Mutating a minibinder against an acyl-CoA thioesterase from Halobacteriales

Target sequence: MSADTYTYTIDVRFRDLDPRSHANHAVYISYCEQAKAALFEEVLTVSLADAPTVVRSLDIEYERAVTLGDRIEVAIGVGHLGRTSYALEYDLGVEDERVATARTMSVRLDSEGTPEPLPDSWRERLGPYHDEA

Starting binder sequence: GERERRERLRKLLQIMYDILEEAIESDEEPNEDDRMEVVFLFEQLRPYLPPDQAARLEELISRFEEGDDEAVEGMAEEIAAILEEAQ

The predicted pose of the binder on its target:
Amino acid sequence: MSADTYTYTIDVRFRDLDPRSHANHAVYISYCEQAKAALFEEVLTVSLADAPTVVRSLDIEYERAVTLGDRIEVAIGVGHLGRTSYALEYDLGVEDERVATARTMSVRLDSEGTPEPLPDSWRERLGPYHDEA
Amino acid sequence: GERERRERLRKLLQIMYDILEEAIESDEEPNEDDRMEVVFLFEQLRPYLPPDQAARLEELISRFEEGDDEAVEGMAEEIAAILEEAQ
């Protein structure tokens, strides 16, 4: 049984574009963060602002430019569920054409900034999106 | 304070130990994500450790990063010893 994928749609904004009318490479990361925030709200039922985590690493591959009028579909899967960490895998597409892929590795922190185990509720709710489901 | 510092050290050691013991008991080989999590925990631990303990763990971490999964048992043994000393 393949894992579920969480999807979120973003409209490219004029402010996202550089003078050549293409989205700046850093903006793709902002799209991933918007989709992650939506996943947290919908799947984990928490605000990303209230979930103390830190992104440990980010890998991103840019495949196609994105311009005004494009509607980006961000597909999120879970690549790893560790004791204190989790990895999210992002596939960004426009009209079924891939424009970028990304992967983040994040660590959950306590209120003092120390790594702490993921709650059981996170494991249960993210499990269906894990690639070993 | 010093009490809070030691408590944080113990918590980090326990988390790392639990990860390593789970890896030892698992039929699955550690993947790159497992290695990254262990490396990150060591980075958080390093400032709390005496130089000799840090050096021994750093050597084992380096082997683990290079794919030497037998380093897992060595790391678990070192962490266990530190936990006993911290008590």
């Amino acid at each position: 049984m393949s894992a579920d994928t969480y999807t979120y749609t973003i409209d490219v904004r004029f402010r996202d574009l550089d003078p050549r009318s293409h989205a700046n490479h850093a903006v793709y990361i902002s799209y991933c963060e918007q989709a992650k925030a939506a996943l947290f709200e919908e799947v984990l039922t928490v605000s990303l602002a209230d979930a103390p985590t830190v992104v440990r690493s980010l890998d991103i591959e840019y495949e196609r430019a994105v311009t005004l009028g494009d509607r980006i579909e961000v597909a999120i899967g879970v690549g790893h569920l560790g004791r204190t960490s989790y990895a999210l895998e992002y596939d960004l597409g426009v009209e079924d054409e891939r424009v970028a892929t990304a992967r983040t590795m994040s660590v959950r922190l306590d209120s003092e900034g120390t790594p702490e185990p993921l709650p059981d509720s996170w494991r249960e709710r993210l499990g269906p999106y894990h690639d070993e489901a | 304070g010093e009490r809070e510092r030691r408590e944080r050290l113990r918590k980090l050691l326990q988390i790392m130990y639990d990860i390593l013991e789970e890896a030892i008991e698992s039929d699955e080989e550690p993947n790159e994500d497992d290695r990254m999590e262990v490396v990150f925990l060591f980075e958080q631990l390093r400032p709390y450790l005496p130089p000799d303990q840090a050096a021994r763990l750093e050597e084992l971490i380096s082997r683990f990063e290079e794919g030497d999964d037998e380093a897992v048992e060595g790391m678990a043994e070192e962490i266990a010893a530190i936990l006993e000393e911290a008590q």

All structures here are computed, as is every verdict on whether binding rises, falls or holds; nothing is measured.

The starting binder is the first reference. In I19T + D34E + E37K, the original Ile19 packs against the target's Arg83 and Asp34 grazes its His80. Glu37 hydrogen-bonds to the backbone of target residues Arg83, Thr84 and Ser85, and to the latter two side chains. Is predicted binding stronger or weaker?

Result: Much weaker. The model cannot place this mutant confidently. Lysine cannot accept hydrogen bonds as glutamate does, making E37K a plausible culprit.

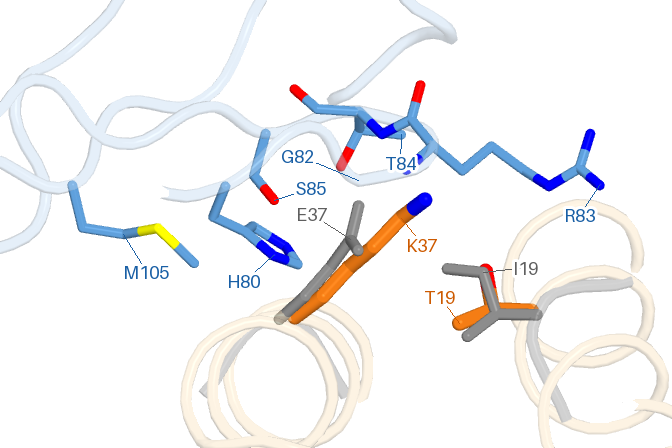
E37K and I19T overlaid on the reference pose near target residues His80, Arg83, Thr84 and Ser85, with old side chains gray, new ones orange and the target's blue. Each close-up shows one of several predicted models, with close polar atoms joined by dashes; a bond that most other predictions lack is treated as absent in the text.

R8Y + E37Y replaces Glu37 along with Arg8, on helix 1, which forms a salt bridge with the target's Glu112 and a hydrogen bond with its Thr114. How should this mutant rank in predicted binding?

Result: Far below the reference. No reliable pose emerges. Both charges are gone, and a bulky ring probably fits poorly where the carboxylate met the target's loop.

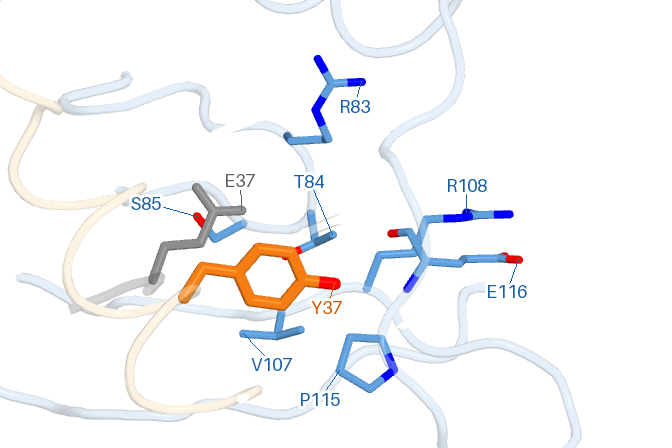
E37Y overlaid on the reference pose near the target's Arg83, Thr84 and Ser85.

R8N + L12Q + D18E + D34E alters Arg8 and Asp34, plus Leu12, which rests on the target's Thr114 and Pro115, and Asp18, which rests on its Arg83. What is this likely to do to binding?

Result: Likely diminish it. Gln12 gains a hydrogen bond to the backbone of the target's Pro115, and Glu18 pairs with its Arg83. However, Asn8 only hydrogen-bonds to the target's Glu112, which now has binder Glu4 nearby, and binder Lys11 loses its salt bridge to target Asp110. Poorer charge matching may outweigh the gains.

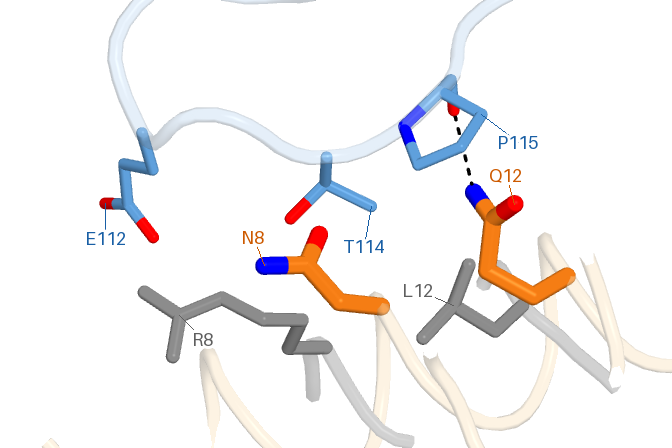
L12Q and R8N beside the target's Glu112, Thr114 and Pro115.

N31D + D34P changes loop residue Asn31 and helix 2 residue Asp34, both in light contact with the target's His80. What consequence is predicted?

Result: Binding becomes weaker. Pro34 packs against that histidine, but Asp31 has no stable contact, and binder Glu37 stops packing on target Gly82. Proline may subtly shift the start of the helix, though the added charge could also be responsible.

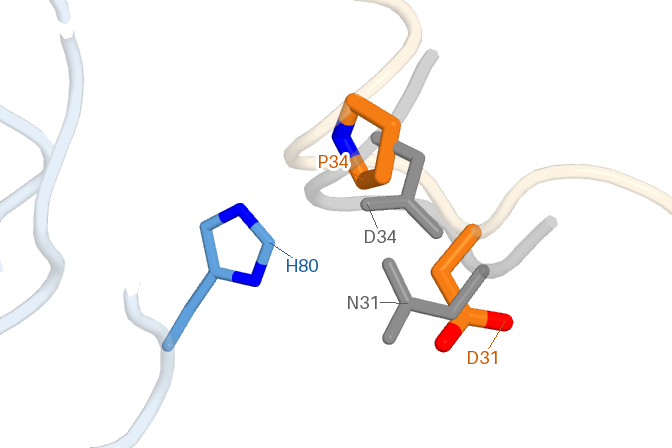
D34P and N31D near the target's His80.

Q44N + G74K shortens Gln44, which lies against the target's Pro115, and replaces Gly74 on helix 4, which has no lasting target contact. Does predicted binding go up, go down or stay flat?

Result: Up, and this mutant becomes the reference. Asn44 keeps the proline contact, Lys74 stays off the target, and binder Phe40 now reaches target Val54. The shorter amide may allow closer seating, or replacing glycine may steady helix 4.

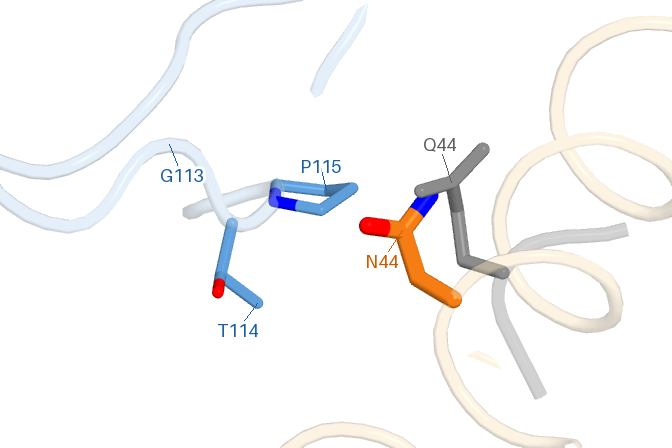
Q44N beside the target's Gly113, Thr114 and Pro115.

In M36I + V39E + A71M, the outgoing Met36 on helix 2 packs against the target's Met105, while Val39 and Ala71 make no steady contact. Is predicted binding stronger or weaker?

Result: Stronger, so these mutations carry forward too. Ile36 packs against both Met105 and Arg56 of the target, and Glu39 forms a salt bridge with that arginine. Met71 remains off the interface. Combining packing with charge pairing at this target strand probably helps, although no mutation is tested alone.

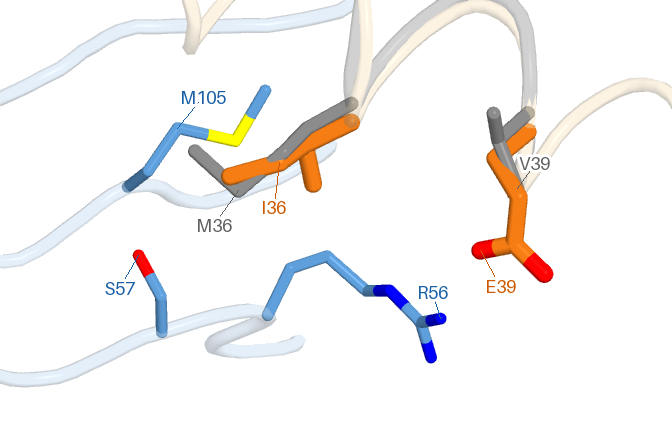
M36I and V39E with the target's Arg56, Ser57 and Met105.

N31S + F40Y changes Asn31, at the fringe by the target's His80, and Phe40, which sits against the target's Val54, Arg56, Val107 and Pro115. Where should it rank in predicted binding?

Result: About level with the reference, which stays. Both new residues keep the old contacts. Tyrosine preserves the aromatic ring, and its hydroxyl appears to be tolerated.

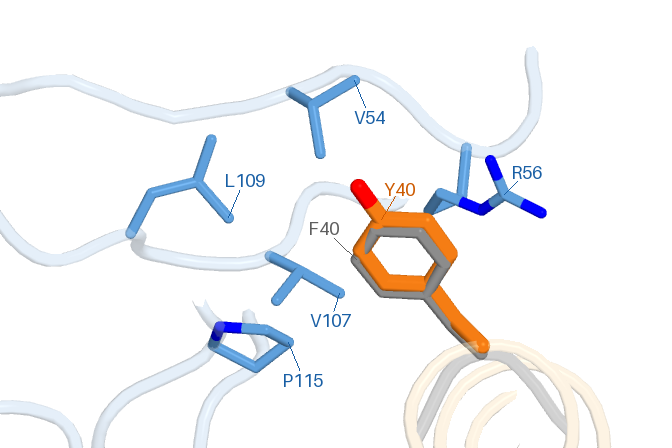
F40Y among the target's Val54, Arg56, Val107, Leu109 and Pro115.

E32R + A86M changes residues on helices 2 and 4, neither in steady contact with the target. What is it likely to do to binding?

Result: Likely little, so neither mutation is kept. Arg32 forms a salt bridge with the target's Asp59, while Met86 stays clear. An ion pair at the rim may barely repay the cost of shedding water and fixing a flexible side chain.

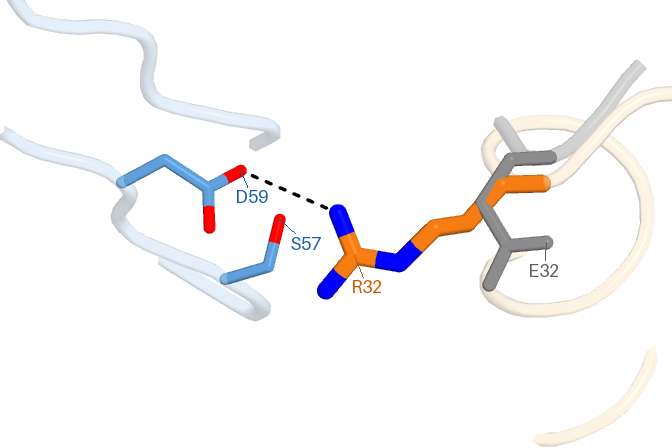
E32R near the target's Ser57 and Asp59.

R8Q + F40L + L41Y replaces Arg8, paired with the target's Glu112; Phe40, on the patch around its Val107; and Leu41, against its Pro115. What consequence is predicted?

Result: Binding becomes much weaker, with no dependable pose. Leucine may underfill the aromatic site, tyrosine may crowd the proline, and glutamine cannot form a salt bridge. These effects cannot be separated here.

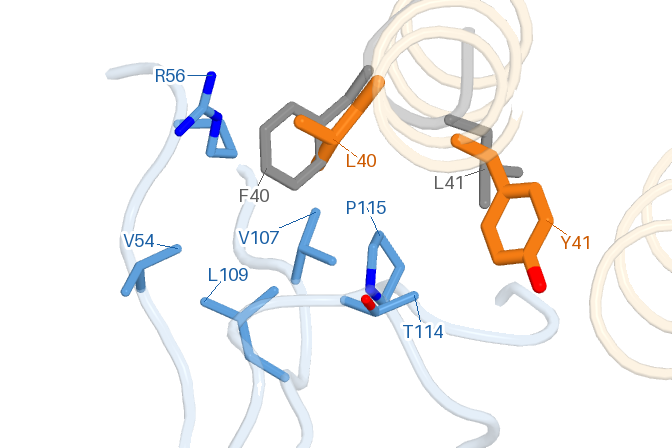
F40L and L41Y with the target's Val54, Arg56, Val107 and Pro115.

D18Y + N31D changes Asp18, which lies against the target's Arg83, and Asn31, which brushes its His80. Is predicted binding up, down or flat?

Result: Down. Tyr18 packs on that arginine, but binder Glu22 loses its salt bridge to it, suggesting that the ring disturbs a useful pairing. Asp31 still brushes the histidine and, having appeared in an earlier weaker mutant, may share the blame.

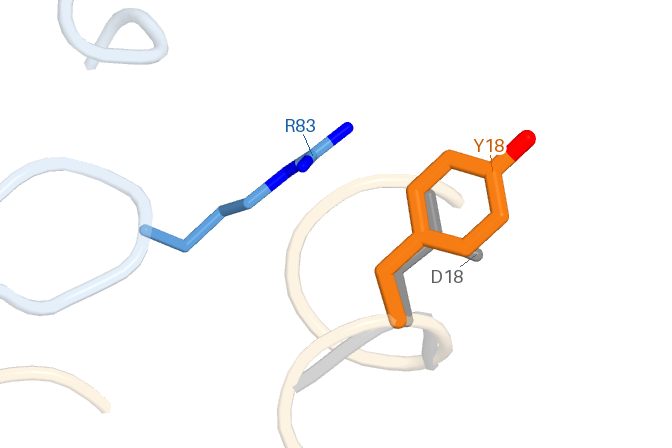
D18Y beside the target's Arg83.

I36T + E37K replaces Ile36, packed on the target's Arg56 and Met105, and Glu37, hydrogen-bonded to its Arg83–Ser85 stretch. Is predicted binding stronger or weaker?

Result: Much weaker. The mutant finds no convincing placement. Threonine offers less hydrophobic surface, and lysine again puts a positive charge where the target's backbone seems to call for an acceptor.

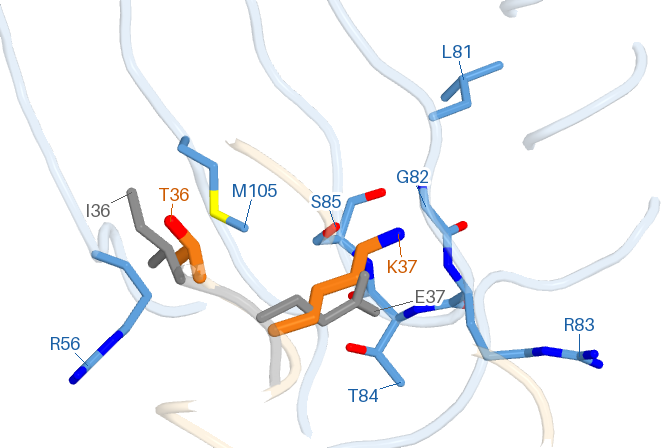
E37K and I36T overlaid on the reference pose near the target's Arg56, Arg83, Thr84, Ser85 and Met105.

R8K + N31S + F40Y + A76Y revisits Asn31, near the target's His80, and Phe40, on its Val107 patch. It also changes Arg8, paired with target Glu112, and Ala76, which lacks steady contacts. How should it rank in predicted binding?

Result: Above the reference, which it replaces. Lys8 keeps the salt bridge, Ser31 and Tyr40 keep their predecessors' contacts, and Tyr76 stays off the target. Since N31S + F40Y alone is about neutral, the gain probably involves R8K or A76Y, but the contacts do not explain it.

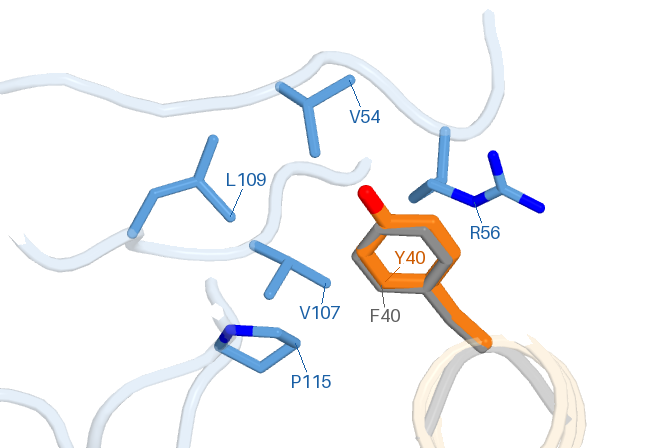
F40Y against the target's Val54, Arg56, Val107, Leu109 and Pro115.

I36E + E39D + Y40F + L41E reworks helix 2. Ile36, Glu39 and Tyr40 all meet the target's Arg56, Ile36 also touches its Met105, and Tyr40 and Leu41 rest on its Pro115. What is the likely effect on binding?

Result: Likely diminish it greatly. The model settles on no trustworthy pose. Phenylalanine has already served at position 40, so suspicion falls on charges replacing hydrophobic residues at 36 and 41, and perhaps on the shorter reach of Asp39.

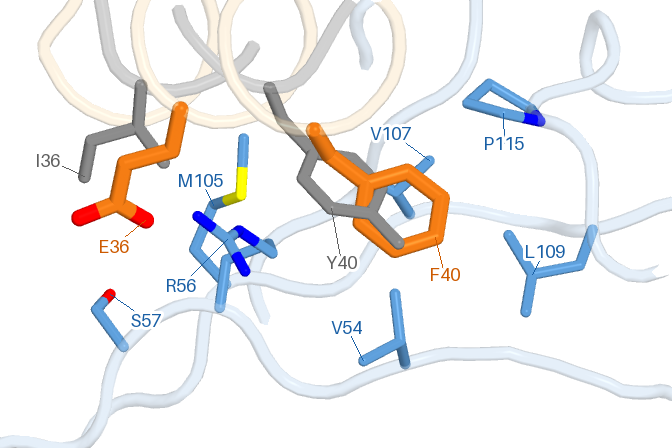
Y40F and I36E overlaid on the reference pose near the target's Val54, Arg56, Met105, Val107 and Pro115.

I15E + S31N replaces Ile15, which packs on the target's Pro117, and restores asparagine beside its His80. What consequence is predicted?

Result: Binding becomes much weaker. Glu15 still touches the target's Pro117, packs on its Thr84 and forms a salt bridge with its Arg83, while binder Glu22 loses its own bridge to that arginine. Asn31 was tolerated in earlier references, so the likelier cost is putting a charge into a hydrophobic contact merely to swap one ion pair for another.

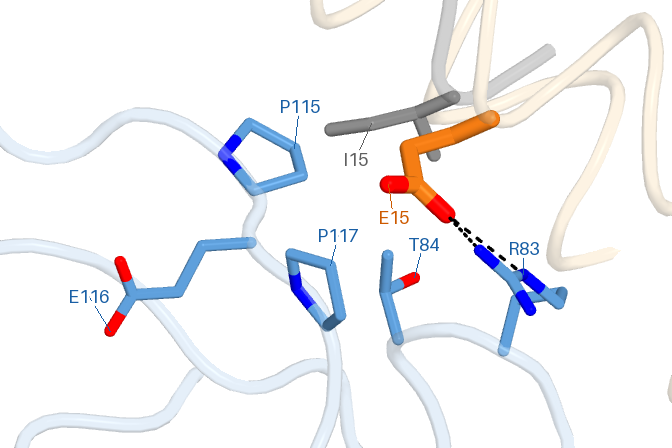
I15E among the target's Arg83, Thr84 and Pro117.

E32R + D52G changes Glu32 on helix 2 and Asp52 on helix 3, neither of which holds a target contact. Is predicted binding up, down or flat?

Result: Roughly flat, and the reference stays. Gly52 makes no stable contact, and Arg32 again pairs with the target's Asp59. Seen in two backgrounds, this bridge appears to add little.

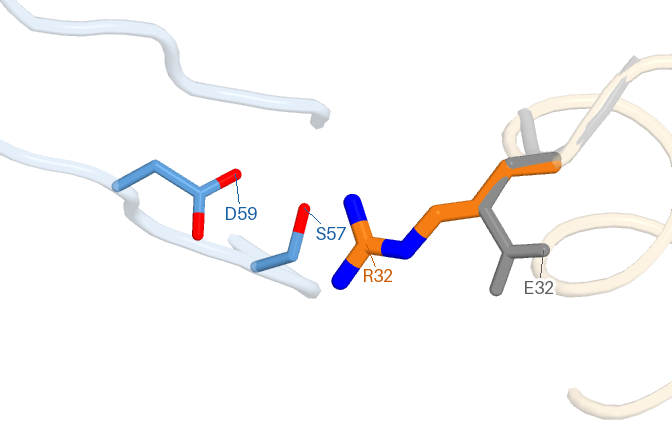
E32R beside the target's Ser57 and Asp59.

K8R + I15F + E22R + E37Q changes Lys8, Ile15 and Glu22, which meet the target's Glu112, Pro117 and Arg83 respectively, together with the hydrogen-bonding Glu37. Is predicted binding stronger or weaker?

Result: Much weaker, and the pose is uncertain. Arg22 would face a like charge, Phe15 adds bulk, and Gln37 keeps glutamate's shape without its charge. Any of these could matter, whereas Arg8 was accommodated earlier.

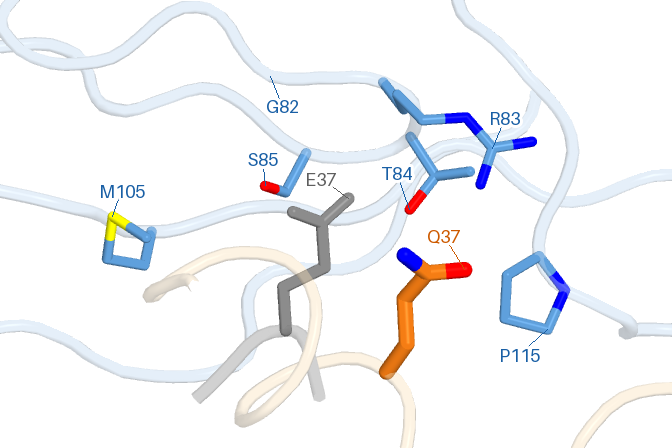
E37Q near the target's Gly82, Arg83, Thr84 and Ser85.

D33E + I36L + E37R + N44D changes Asp33, which pairs with the target's Arg103 and packs on its His80 and Met105. It also replaces Ile36, Glu37 and Asn44, which meet the target's Met105, Arg83–Ser85 stretch and Pro115 respectively. Where should it rank in predicted binding?

Result: Far below the reference. No credible pose is found. Reversing the charge at position 37 is the most drastic mutation and the likeliest cause, though the others may contribute.

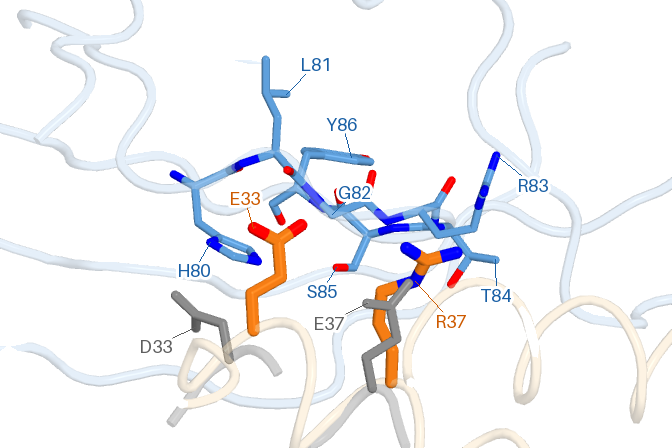
E37R and D33E overlaid on the reference pose near the target's His80, Arg83, Thr84 and Ser85.

The best design overall carries R8K + N31S + M36I + V39E + F40Y + Q44N + A71M + G74K + A76Y. It has a confidently modelled interface and is predicted to bind far better than the starting binder.

Final binder sequence: GERERREKLRKLLQIMYDILEEAIESDEEPSEDDRIEVEYLFENLRPYLPPDQAARLEELISRFEEGDDEMVEKMYEEIAAILEEAQ

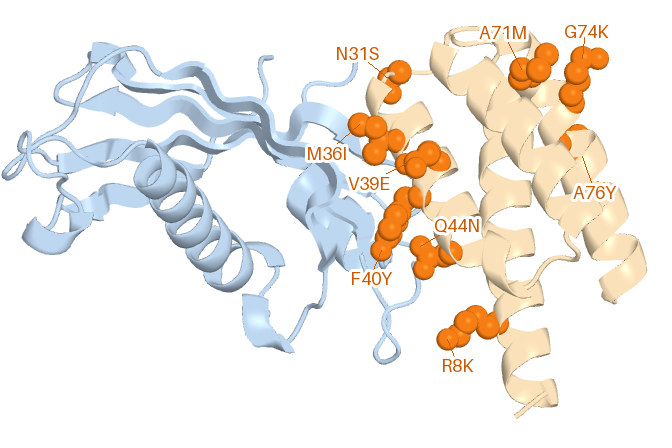
The whole final complex, with the target pale blue, the binder pale orange and side chains that differ from the start as orange spheres.

Against this target, the predictions most consistently favor glutamate at binder position 37, hydrogen-bonded to the target's Arg83–Ser85 stretch. Every mutant replacing it loses a confident pose, although each also carries other mutations. Along the same helix, they favor a hydrophobic residue such as Ile36 against the target's Met105, an aromatic ring at 40 over its Val54 and Val107, and Leu41 and Asn44 against its Pro115. On helix 1, Leu12 and Ile15 supply hydrophobic packing against the target's Thr114 and Pro117.

Around this core, the favored designs match charges: binder Glu22 with target Arg83, Asp33 with target Arg103, Glu39 and Glu43 with target Arg56, and lysine or arginine at binder position 8 with target Glu112. The predictions argue against charges at the binder's hydrophobic positions 15, 36 and 41, against mutations that displace its Glu22 salt bridge, and more tentatively against aspartate at 31. They favor preserving these contacts over adding an ion pair at the rim.